# An antibody against a basic face of type III pantothenate kinase

Let's begin with the surface our antibody covers. On type III pantothenate kinase, it is a patch of loops and neighbouring helix and strand, rich in positively charged side chains. The binder is an antibody Fv. All structures and binding effects here are computed rather than measured, and they may be mistaken.

Here is the target: MKDLKIKKLIKIKIKNFKNLGSDRIVNAIGSNKYKNCLIIDFGTATTFDIIKNRKYEGGVIAPGINLSILNLNKFTALLPLLKLKANQKSYGKNTTEALNAGFLWGYEGLVNNIINKIILKSKTGYKIILTGGYAKLFKKFIKRKTEVDQDVTIKGTAKVFKELLL

And the starting design: VH: EVQLVQSGAEVKKPGASVKVSCEASGYTFTSDYMNWVRQATGQGPEWMGWMDPSDGTTGYAQKFQGRVTLTGDTSISTAYMELSSLRSEDTAVYYCAREVEFEDPDPDYYIGLWGRGTLVTVSS VL: DIVMTQSPSILSASVGDRVTITCRASQTIGFALAWYQQKPAEAPKLLIYKASSLASGVPSRFSGSGSGTEFTLTISSLQPDDFGIYYCQQALTSEGNFGQGTKVEIK

In silico complex, binder last:
Amino acid sequence: MKDLKIKKLIKIKIKNFKNLGSDRIVNAIGSNKYKNCLIIDFGTATTFDIIKNRKYEGGVIAPGINLSILNLNKFTALLPLLKLKANQKSYGKNTTEALNAGFLWGYEGLVNNIINKIILKSKTGYKIILTGGYAKLFKKFIKRKTEVDQDVTIKGTAKVFKELLL
Amino acid sequence: EVQLVQSGAEVKKPGASVKVSCEASGYTFTSDYMNWVRQATGQGPEWMGWMDPSDGTTGYAQKFQGRVTLTGDTSISTAYMELSSLRSEDTAVYYCAREVEFEDPDPDYYIGLWGRGTLVTVSS
Amino acid sequence: DIVMTQSPSILSASVGDRVTITCRASQTIGFALAWYQQKPAEAPKLLIYKASSLASGVPSRFSGSGSGTEFTLTISSLQPDDFGIYYCQQALTSEGNFGQGTKVEIK
């Protein structure tokens, strides 16, 4: 029942639609004004969701920044709970600086490399949308042109809610 | 009609600063990045930086980092480029330029609309 | 930093000639390449984006091809209005590096 109403909002090109997380589908619906879009969500996981020709094409799932920070703090004796900052030191001279450099440059590399794997060899032009808690922080470290939309999840949720009630 | 109207030519001495203005009209000023590009006589264009008028975010070319400041005033739809510690090799035409809006958005940095340019001459 | 190298630097041609300008990137840029035309005392004008897509209002005698590191601008039948300087630009990153230019002049 709900799957049929969601299909009115976005066409799905992947197998096992119900295994796709609801936040990822909602983000795709919230960006449905774009024919071709790459949505990067710095949420619980770091997710990349691809809309091509107005259809959900597929995605990539990478570790979440906060989850990774928490795990390092929890499972090591000496690593503090990092508050990630846009400090641009290439390496640290203390533990906090070393952690910050690792996460900052590590995720810069991760995000830019995954973007390239998805779009560098494609003639399809994609709008790149950043959302989630680290979108503003990482905008300046992403090489391709991007737009931050912190409301994309809420926009998608509102569209689903309207369709289910009306 | 989309227009980018730049301030007039300037003559400066080495060590001074220059601030070039670029007034945008015919489109929503905050809808895309404003770029600044310079071109010395007989040379190709050289990108200096971009500024996002919607949030004031900037990106500068490494060559100009520390000397260039890009700003905007959304109340008058005007972008500014300030270049400090001028040298004779900074003599060039300075352009503000807007990226092209395509029907299908693209993450590439294409420049389609250019101002007329502002000649900045640096001489003693 | 991505270096864009054009060839030739100067191209002498007659009206009606087919002319070809090449551009090489120092690293792969995929399809993120633009071509510009600049006439004396004017700002550059965008001709081609995404390696092969014509910008609005550009005559169909202009065409672009290539991907990765090797790109070509072709003018199928050179017209009097086509003399000037042509630049390629990498559009992959915000630095938007331009080539050194190719002057197309009358033979």

HC and LC mark the binder's heavy and light chains, numbered sequentially rather than by an antibody scheme. Residues without either label belong to the target. Each variant is built on the best design so far.

## The third heavy-chain loop

We start with HC Asp106 to Tyr and LC Phe31 to Gln. This mutant is predicted to bind far less avidly than the starting design. HC Asp106 only grazes the target, while LC Phe31 rests against Lys121, Ser122 and Lys123. The variant cannot be placed reliably, so added bulk and a lost ring both remain suspects.

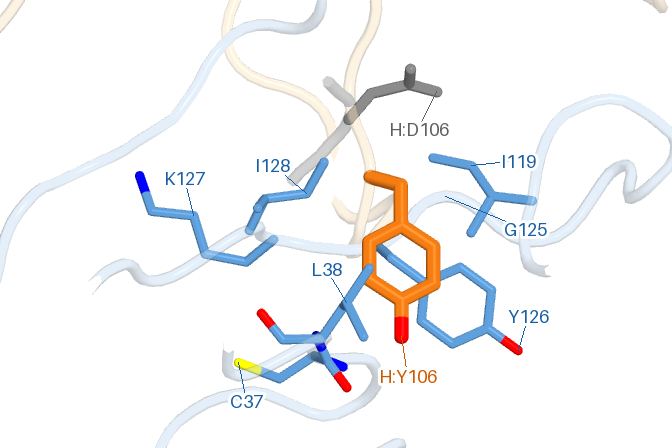
HC Asp106 to Tyr, laid onto the earlier pose, with the old side chain gray, the new one orange and target residues, including Gly125, Tyr126 and Lys127, blue. Here and below, any dashes link polar atoms that lie close in one sampled model; the text follows the consensus of the predictions, so the two can differ.

Next come HC Pro107 to Gly and HC Tyr109 to Phe. There is reason to expect much weaker binding. The proline packs against Tyr126, Ile128 and Arg144, and the tyrosine hydrogen-bonds to the backbone from Lys143 to Lys145. No dependable pose emerges, perhaps because the loop loses both stiffness and a hydroxyl.

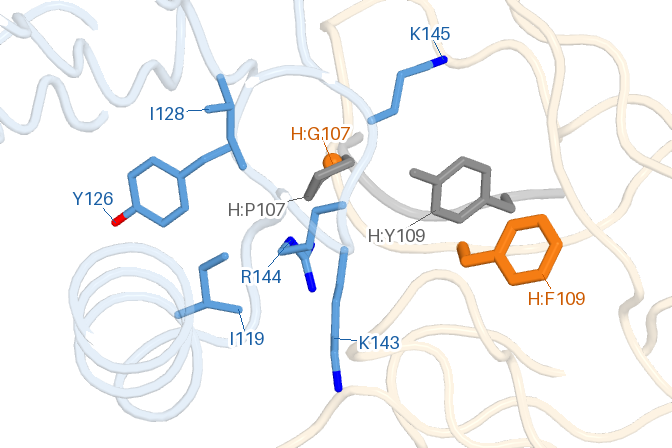
HC Pro107 to Gly and HC Tyr109 to Phe, with target Tyr126, Ile128, Arg144 and Lys145.

## The light chain and the target helix

Now take LC Ala32 to Arg with LC Leu92 to Trp. Predicted binding: improved, and we keep both. Where alanine makes no lasting contact, arginine lies against Ile119 and hydrogen-bonds to the backbone of Ile119, Leu120, Ser122 and Thr124. Carbonyls exposed at a helix's end plausibly welcome its charge, despite Arg144 nearby. The tryptophan retains leucine's backbone bond to Arg144 and adds packing against Asn116, Ile119 and Leu120.

The pose also shifts: HC Tyr33 and HC Thr57 reach Lys139, while LC Ser52 releases Lys123. Neither replacement can claim the gain alone.

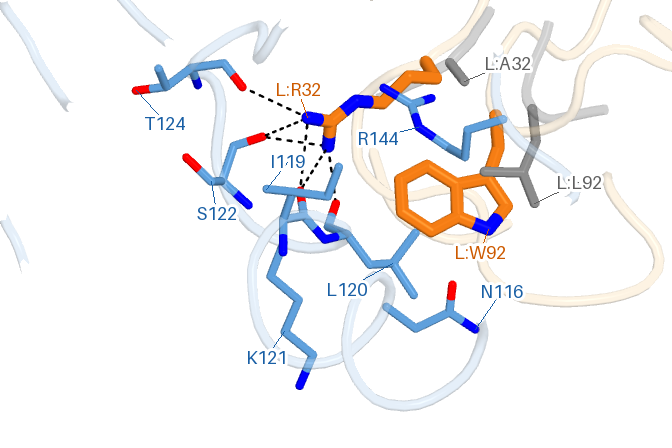
LC Leu92 to Trp and LC Ala32 to Arg, with target Ile119, Leu120, Ser122, Thr124 and Arg144.

Assuming the binder acquires HC Asp32 to Gln and LC Trp92 to Tyr, the complex is expected to be about as stable as before. The glutamine gives up a salt bridge to Lys145, while the tyrosine still covers the helix. Gains elsewhere, including a salt bridge from LC Glu95 to Lys143, may compensate. We keep neither replacement.

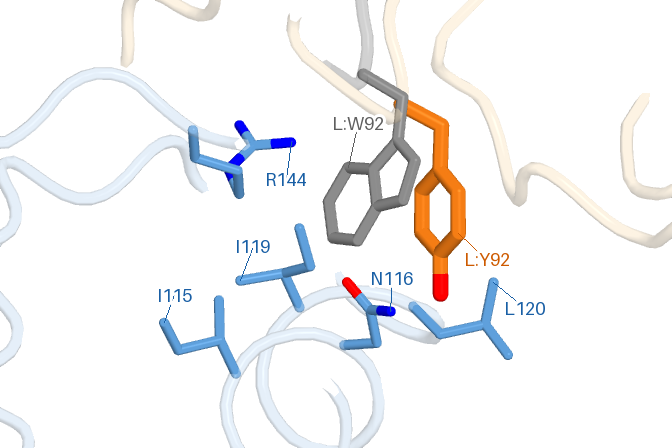
LC Trp92 to Tyr, with target Asn116, Ile119, Leu120 and Arg144.

Versus the best design so far, the variant with LC Trp92 to Leu and LC Thr93 to Asp is predicted to be the stronger binder. The restored leucine still touches Ile119 and Leu120 and bonds through its backbone to Arg144, so a ring seems unnecessary. The aspartate, like threonine, sits against Lys143, where opposite charge may help even without a salt bridge. Both carry forward.

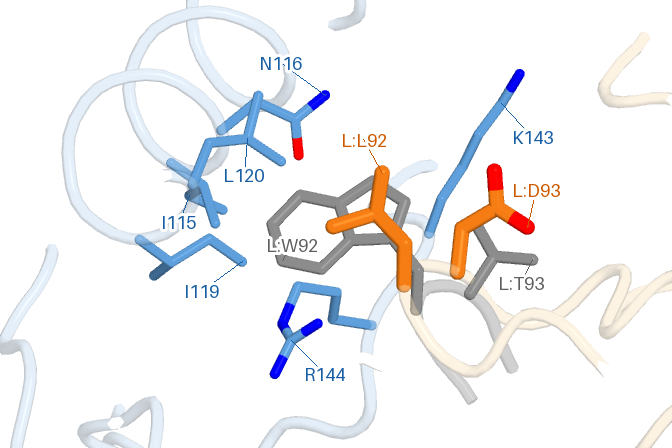
LC Trp92 to Leu and LC Thr93 to Asp, with target Ile119, Leu120 and Lys143.

## The stretch from Lys139 to Thr146

The mutant with HC Asp52 to Asn and LC Ser94 to Asp is expected to bind far less avidly. HC Asp52 forms a salt bridge with Lys139, which a neutral amide cannot reproduce, and LC Ser94 pairs backbone to backbone with Lys143. Lost charge is one plausible cause, but the new contacts are uncertain.

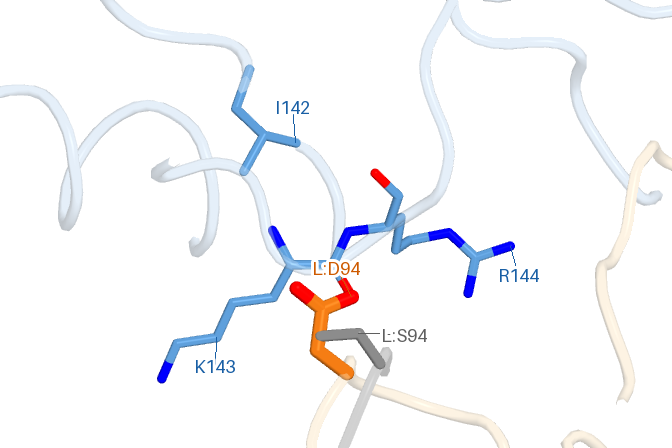
LC Ser94 to Asp, laid onto the earlier pose, with target Ile142, Lys143 and Arg144.

What about HC Tyr33 to Asp with LC Gly30 to Asp? We have reason to expect much weaker binding. The tyrosine lies against Lys139 and Lys145 and bonds to the Thr146 backbone, while the glycine brushes Leu120. No convincing pose remains. Apparently a basic target does not welcome acids just anywhere.

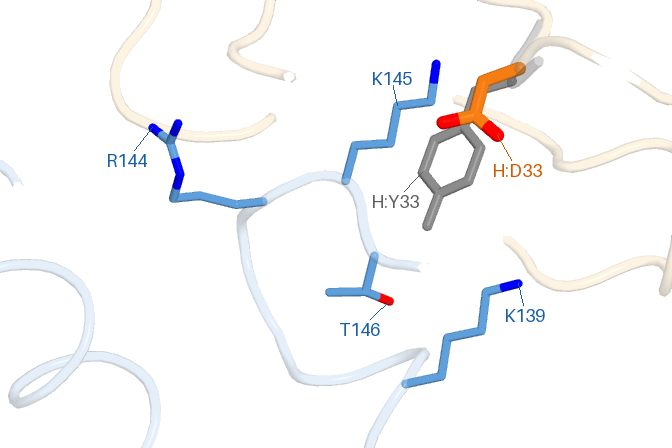
HC Tyr33 to Asp, laid onto the earlier pose, with target Lys139, Lys145 and Thr146.

## Around the end of the helix

Predicted binding after LC Thr28 to Ser and LC Arg32 to Met: reduced. Threonine and serine both merely skim Leu120. Methionine preserves arginine's packing against Ile119 but cannot donate its hydrogen bonds to the target backbone, which suggests that a long side chain alone is insufficient.

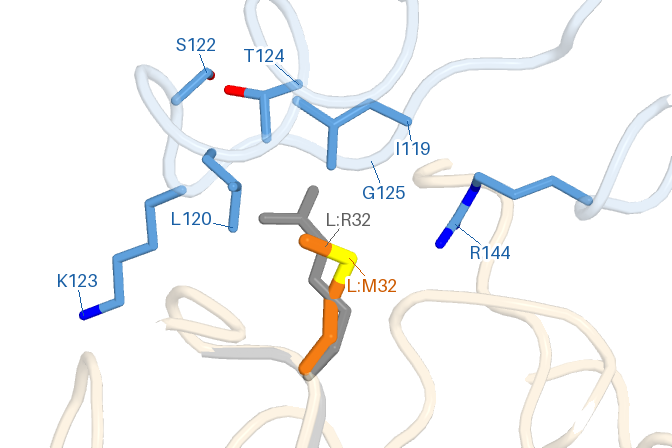
LC Arg32 to Met, with target Ile119, Ser122 and Thr124.

Suppose the binder takes on LC Arg32 to Asp and LC Ser94 to His. The complex is then predicted to be far less stable. Aspartate would face the carbonyls that arginine bonds to with a negative charge, and histidine adds bulk beside Lys143. Without a trustworthy pose, both explanations are conjecture.

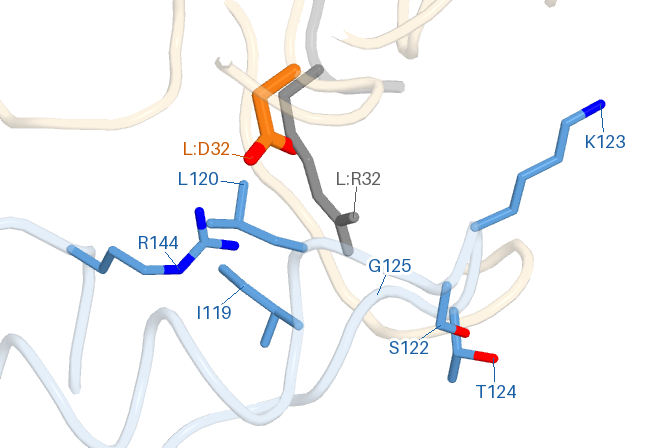
LC Arg32 to Asp, laid onto the earlier pose, with target Ile119, Ser122, Thr124 and Arg144.

Against the best design so far, LC Gly30 to Asp with LC Arg32 to Ala gives a much weaker predicted binder. Its placement is unresolved, but alanine cannot supply arginine's hydrogen bonds. Since the starting design settles into a pose with that alanine, the acid near hydrophobic Leu120 may contribute too.

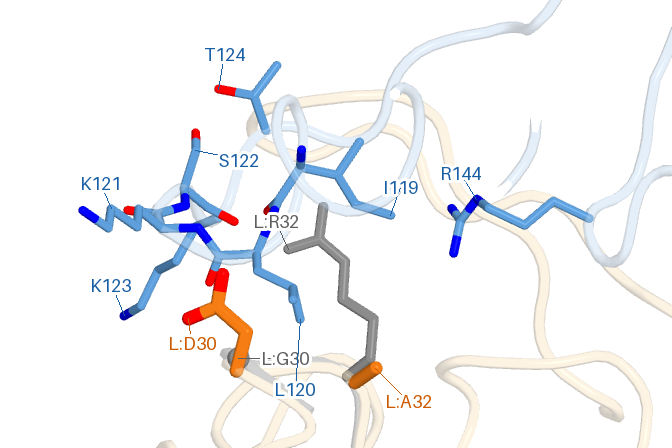
LC Arg32 to Ala and LC Gly30 to Asp, laid onto the earlier pose, with target Ile119, Leu120 and Ser122.

The mutant with HC Ser54 to Leu and LC Leu92 to Asp should, by prediction, bind far less avidly. The serine has no persistent contact, whereas LC Leu92 covers Ile119 and Leu120. Burying a charge there is probably costly, although we have no reliable structure to check.

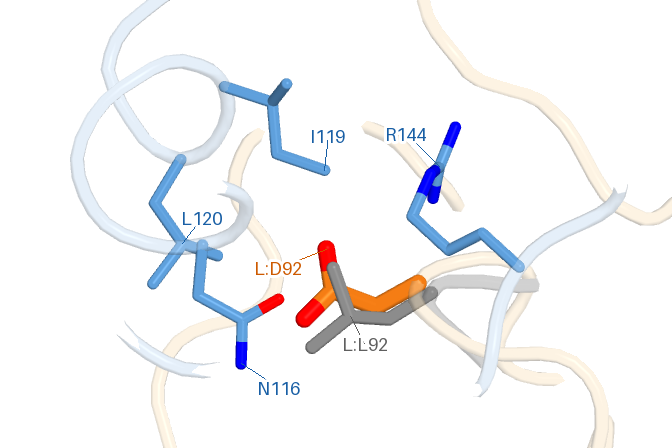
LC Leu92 to Asp, laid onto the earlier pose, with target Asn116, Ile119 and Leu120.

## The heavy chain near Gly125

Consider HC Gly59 to Ala with HC Pro107 to Ile. There is reason to expect stronger binding, and both carry forward. The alanine just reaches Lys140, where glycine has no steady contact. The isoleucine only grazes Gly125, whereas proline in the preceding pose packs against Gly125, Tyr126 and Lys127. Those contacts hardly explain a gain. However, HC Asp106 acquires a backbone-to-backbone bond with Gly125, so the loop may settle more favorably.

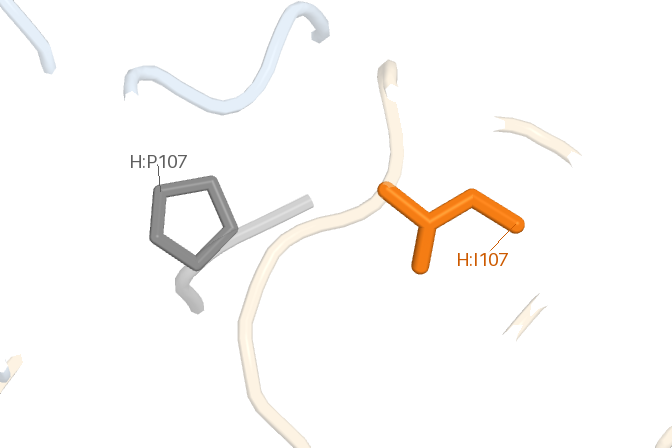
HC Pro107 to Ile, with the old binder laid onto the new pose and no target residue close enough to draw.

Computed binding after HC Asp104 to Gly and HC Asp106 to Gln: reduced. The first position has no lasting contact before or after. HC Asp106, though, now makes a salt bridge to Lys35 and a hydrogen bond to Asn36, besides its bond to Gly125. Glutamine holds none of these, which probably accounts for the decline.

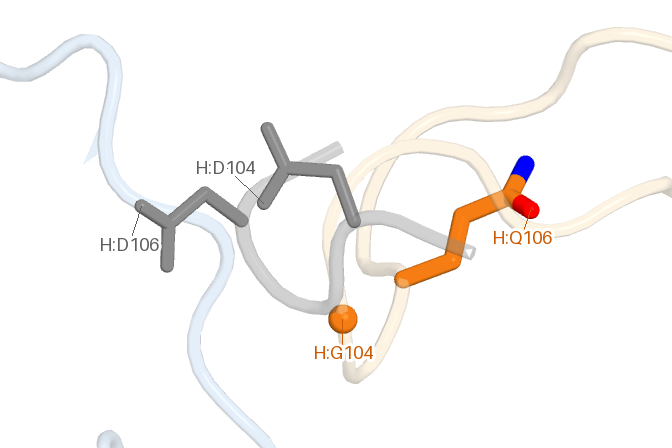
HC Asp106 to Gln and HC Asp104 to Gly, with the old binder laid onto the new pose and no target residue near enough to show.

Assuming we make HC Asp106 to Glu and LC Leu92 to Ile, the complex is expected to be less stable. Glutamate still reaches Lys35 and Asn36 but loses the salt bridge and the Gly125 bond. Isoleucine keeps Leu120 but leaves Asn116 and Ile119. Length and branching may matter even when chemistry is conserved.

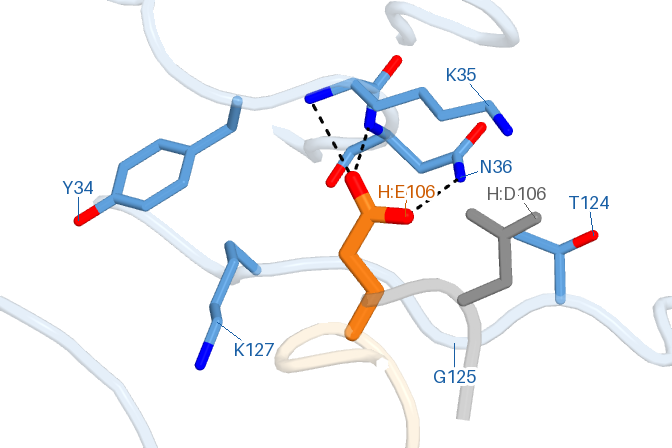
HC Asp106 to Glu, with target Lys35, Asn36 and Gly125.

## The loops carrying Lys123 and Arg144

Versus the best design so far, the variant with LC Phe31 to Tyr and LC Ser94 to Ala is predicted to be the weaker binder. Either ring rests on Lys123. Alanine retains the backbone bond to Lys143 but loses serine's packing there, a small difference that may not fully explain the result.

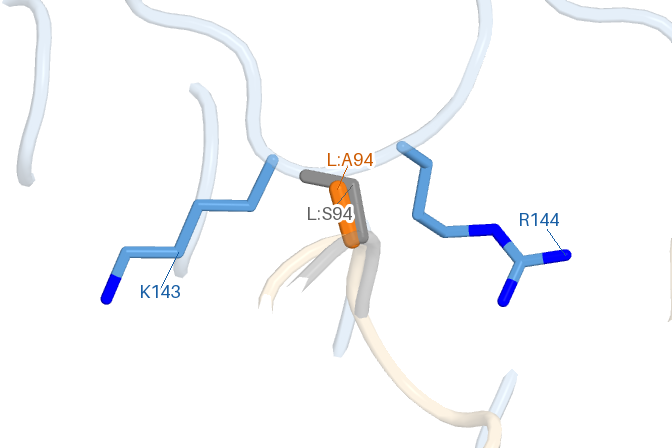
LC Ser94 to Ala, with target Lys143 and Arg144.

The mutant with HC Tyr33 to Phe and LC Leu92 to Ala is expected to bind much less avidly. Phenylalanine lacks the hydroxyl that presumably bonds to Thr146, and alanine offers the helix far less surface than leucine. The pose is uncertain, and we cannot separate these losses.

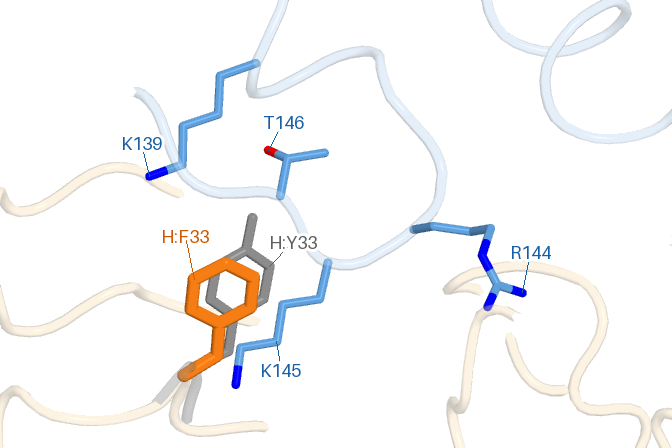
HC Tyr33 to Phe, laid onto the earlier pose, with target Lys139, Lys145 and Thr146.

Now take HC Asp108 to Ser with LC Gly30 to Arg. We have reason to expect weaker binding. Serine forfeits a salt bridge to Arg144. The arginine goes beyond glycine's glancing contact, bonding to the backbone of Leu120 and Ser122, but LC Phe31 and LC Arg32 lose their packing. The new contacts apparently fail to repay the losses.

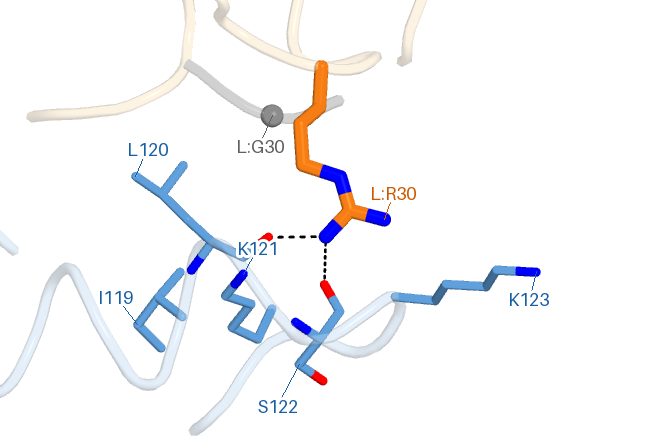
LC Gly30 to Arg, with target Leu120, Ser122 and Lys123.

## The whole interface

The best design overall carries HC Gly59 to Ala, HC Pro107 to Ile, LC Ala32 to Arg and LC Thr93 to Asp. It is predicted to bind far better than the start, with a confidently modelled interface.

Here is its sequence: VH: EVQLVQSGAEVKKPGASVKVSCEASGYTFTSDYMNWVRQATGQGPEWMGWMDPSDGTTAYAQKFQGRVTLTGDTSISTAYMELSSLRSEDTAVYYCAREVEFEDPDIDYYIGLWGRGTLVTVSS VL: DIVMTQSPSILSASVGDRVTITCRASQTIGFRLAWYQQKPAEAPKLLIYKASSLASGVPSRFSGSGSGTEFTLTISSLQPDDFGIYYCQQALDSEGNFGQGTKVEIK

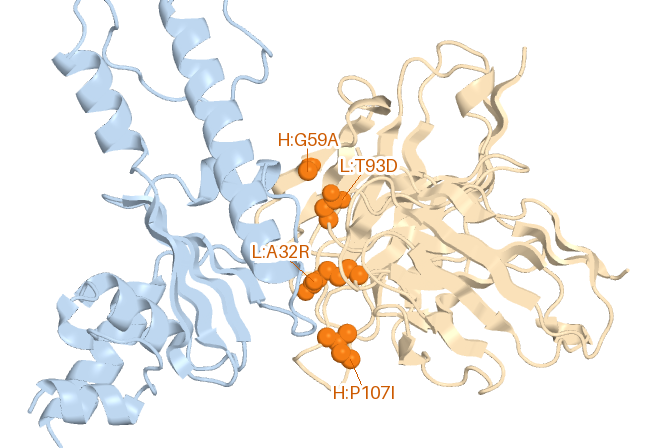
The final complex, with the target pale blue, the binder pale orange and side chains that differ from the start as orange spheres.

So what does this target want? Replacements come in pairs here, so lessons about single positions are inferences. The predictions favor acids placed to meet particular basic residues: HC Asp32 at Lys145, HC Asp52 and HC Asp55 at Lys139, HC Asp106 at Lys35, HC Asp108 at Arg144, and LC Asp93 and LC Glu95 at Lys143.

They also favor hydrogen bonds to exposed target backbone, from LC Arg32 at the helix's end, from HC Tyr33, and from the main chain of HC Asp106 and LC Ser94. For packing, they favor LC Phe31 against Lys123, and leucine or an aromatic ring at LC position 92 over Ile119 and Leu120.

They disfavor acids at LC positions 30, 32 and 92, a small or beta-branched side chain at LC position 92, and new contacts bought at the expense of established ones. Even on this positive surface, the predictions favor matching each side chain to its immediate neighbours over simply adding negative charge.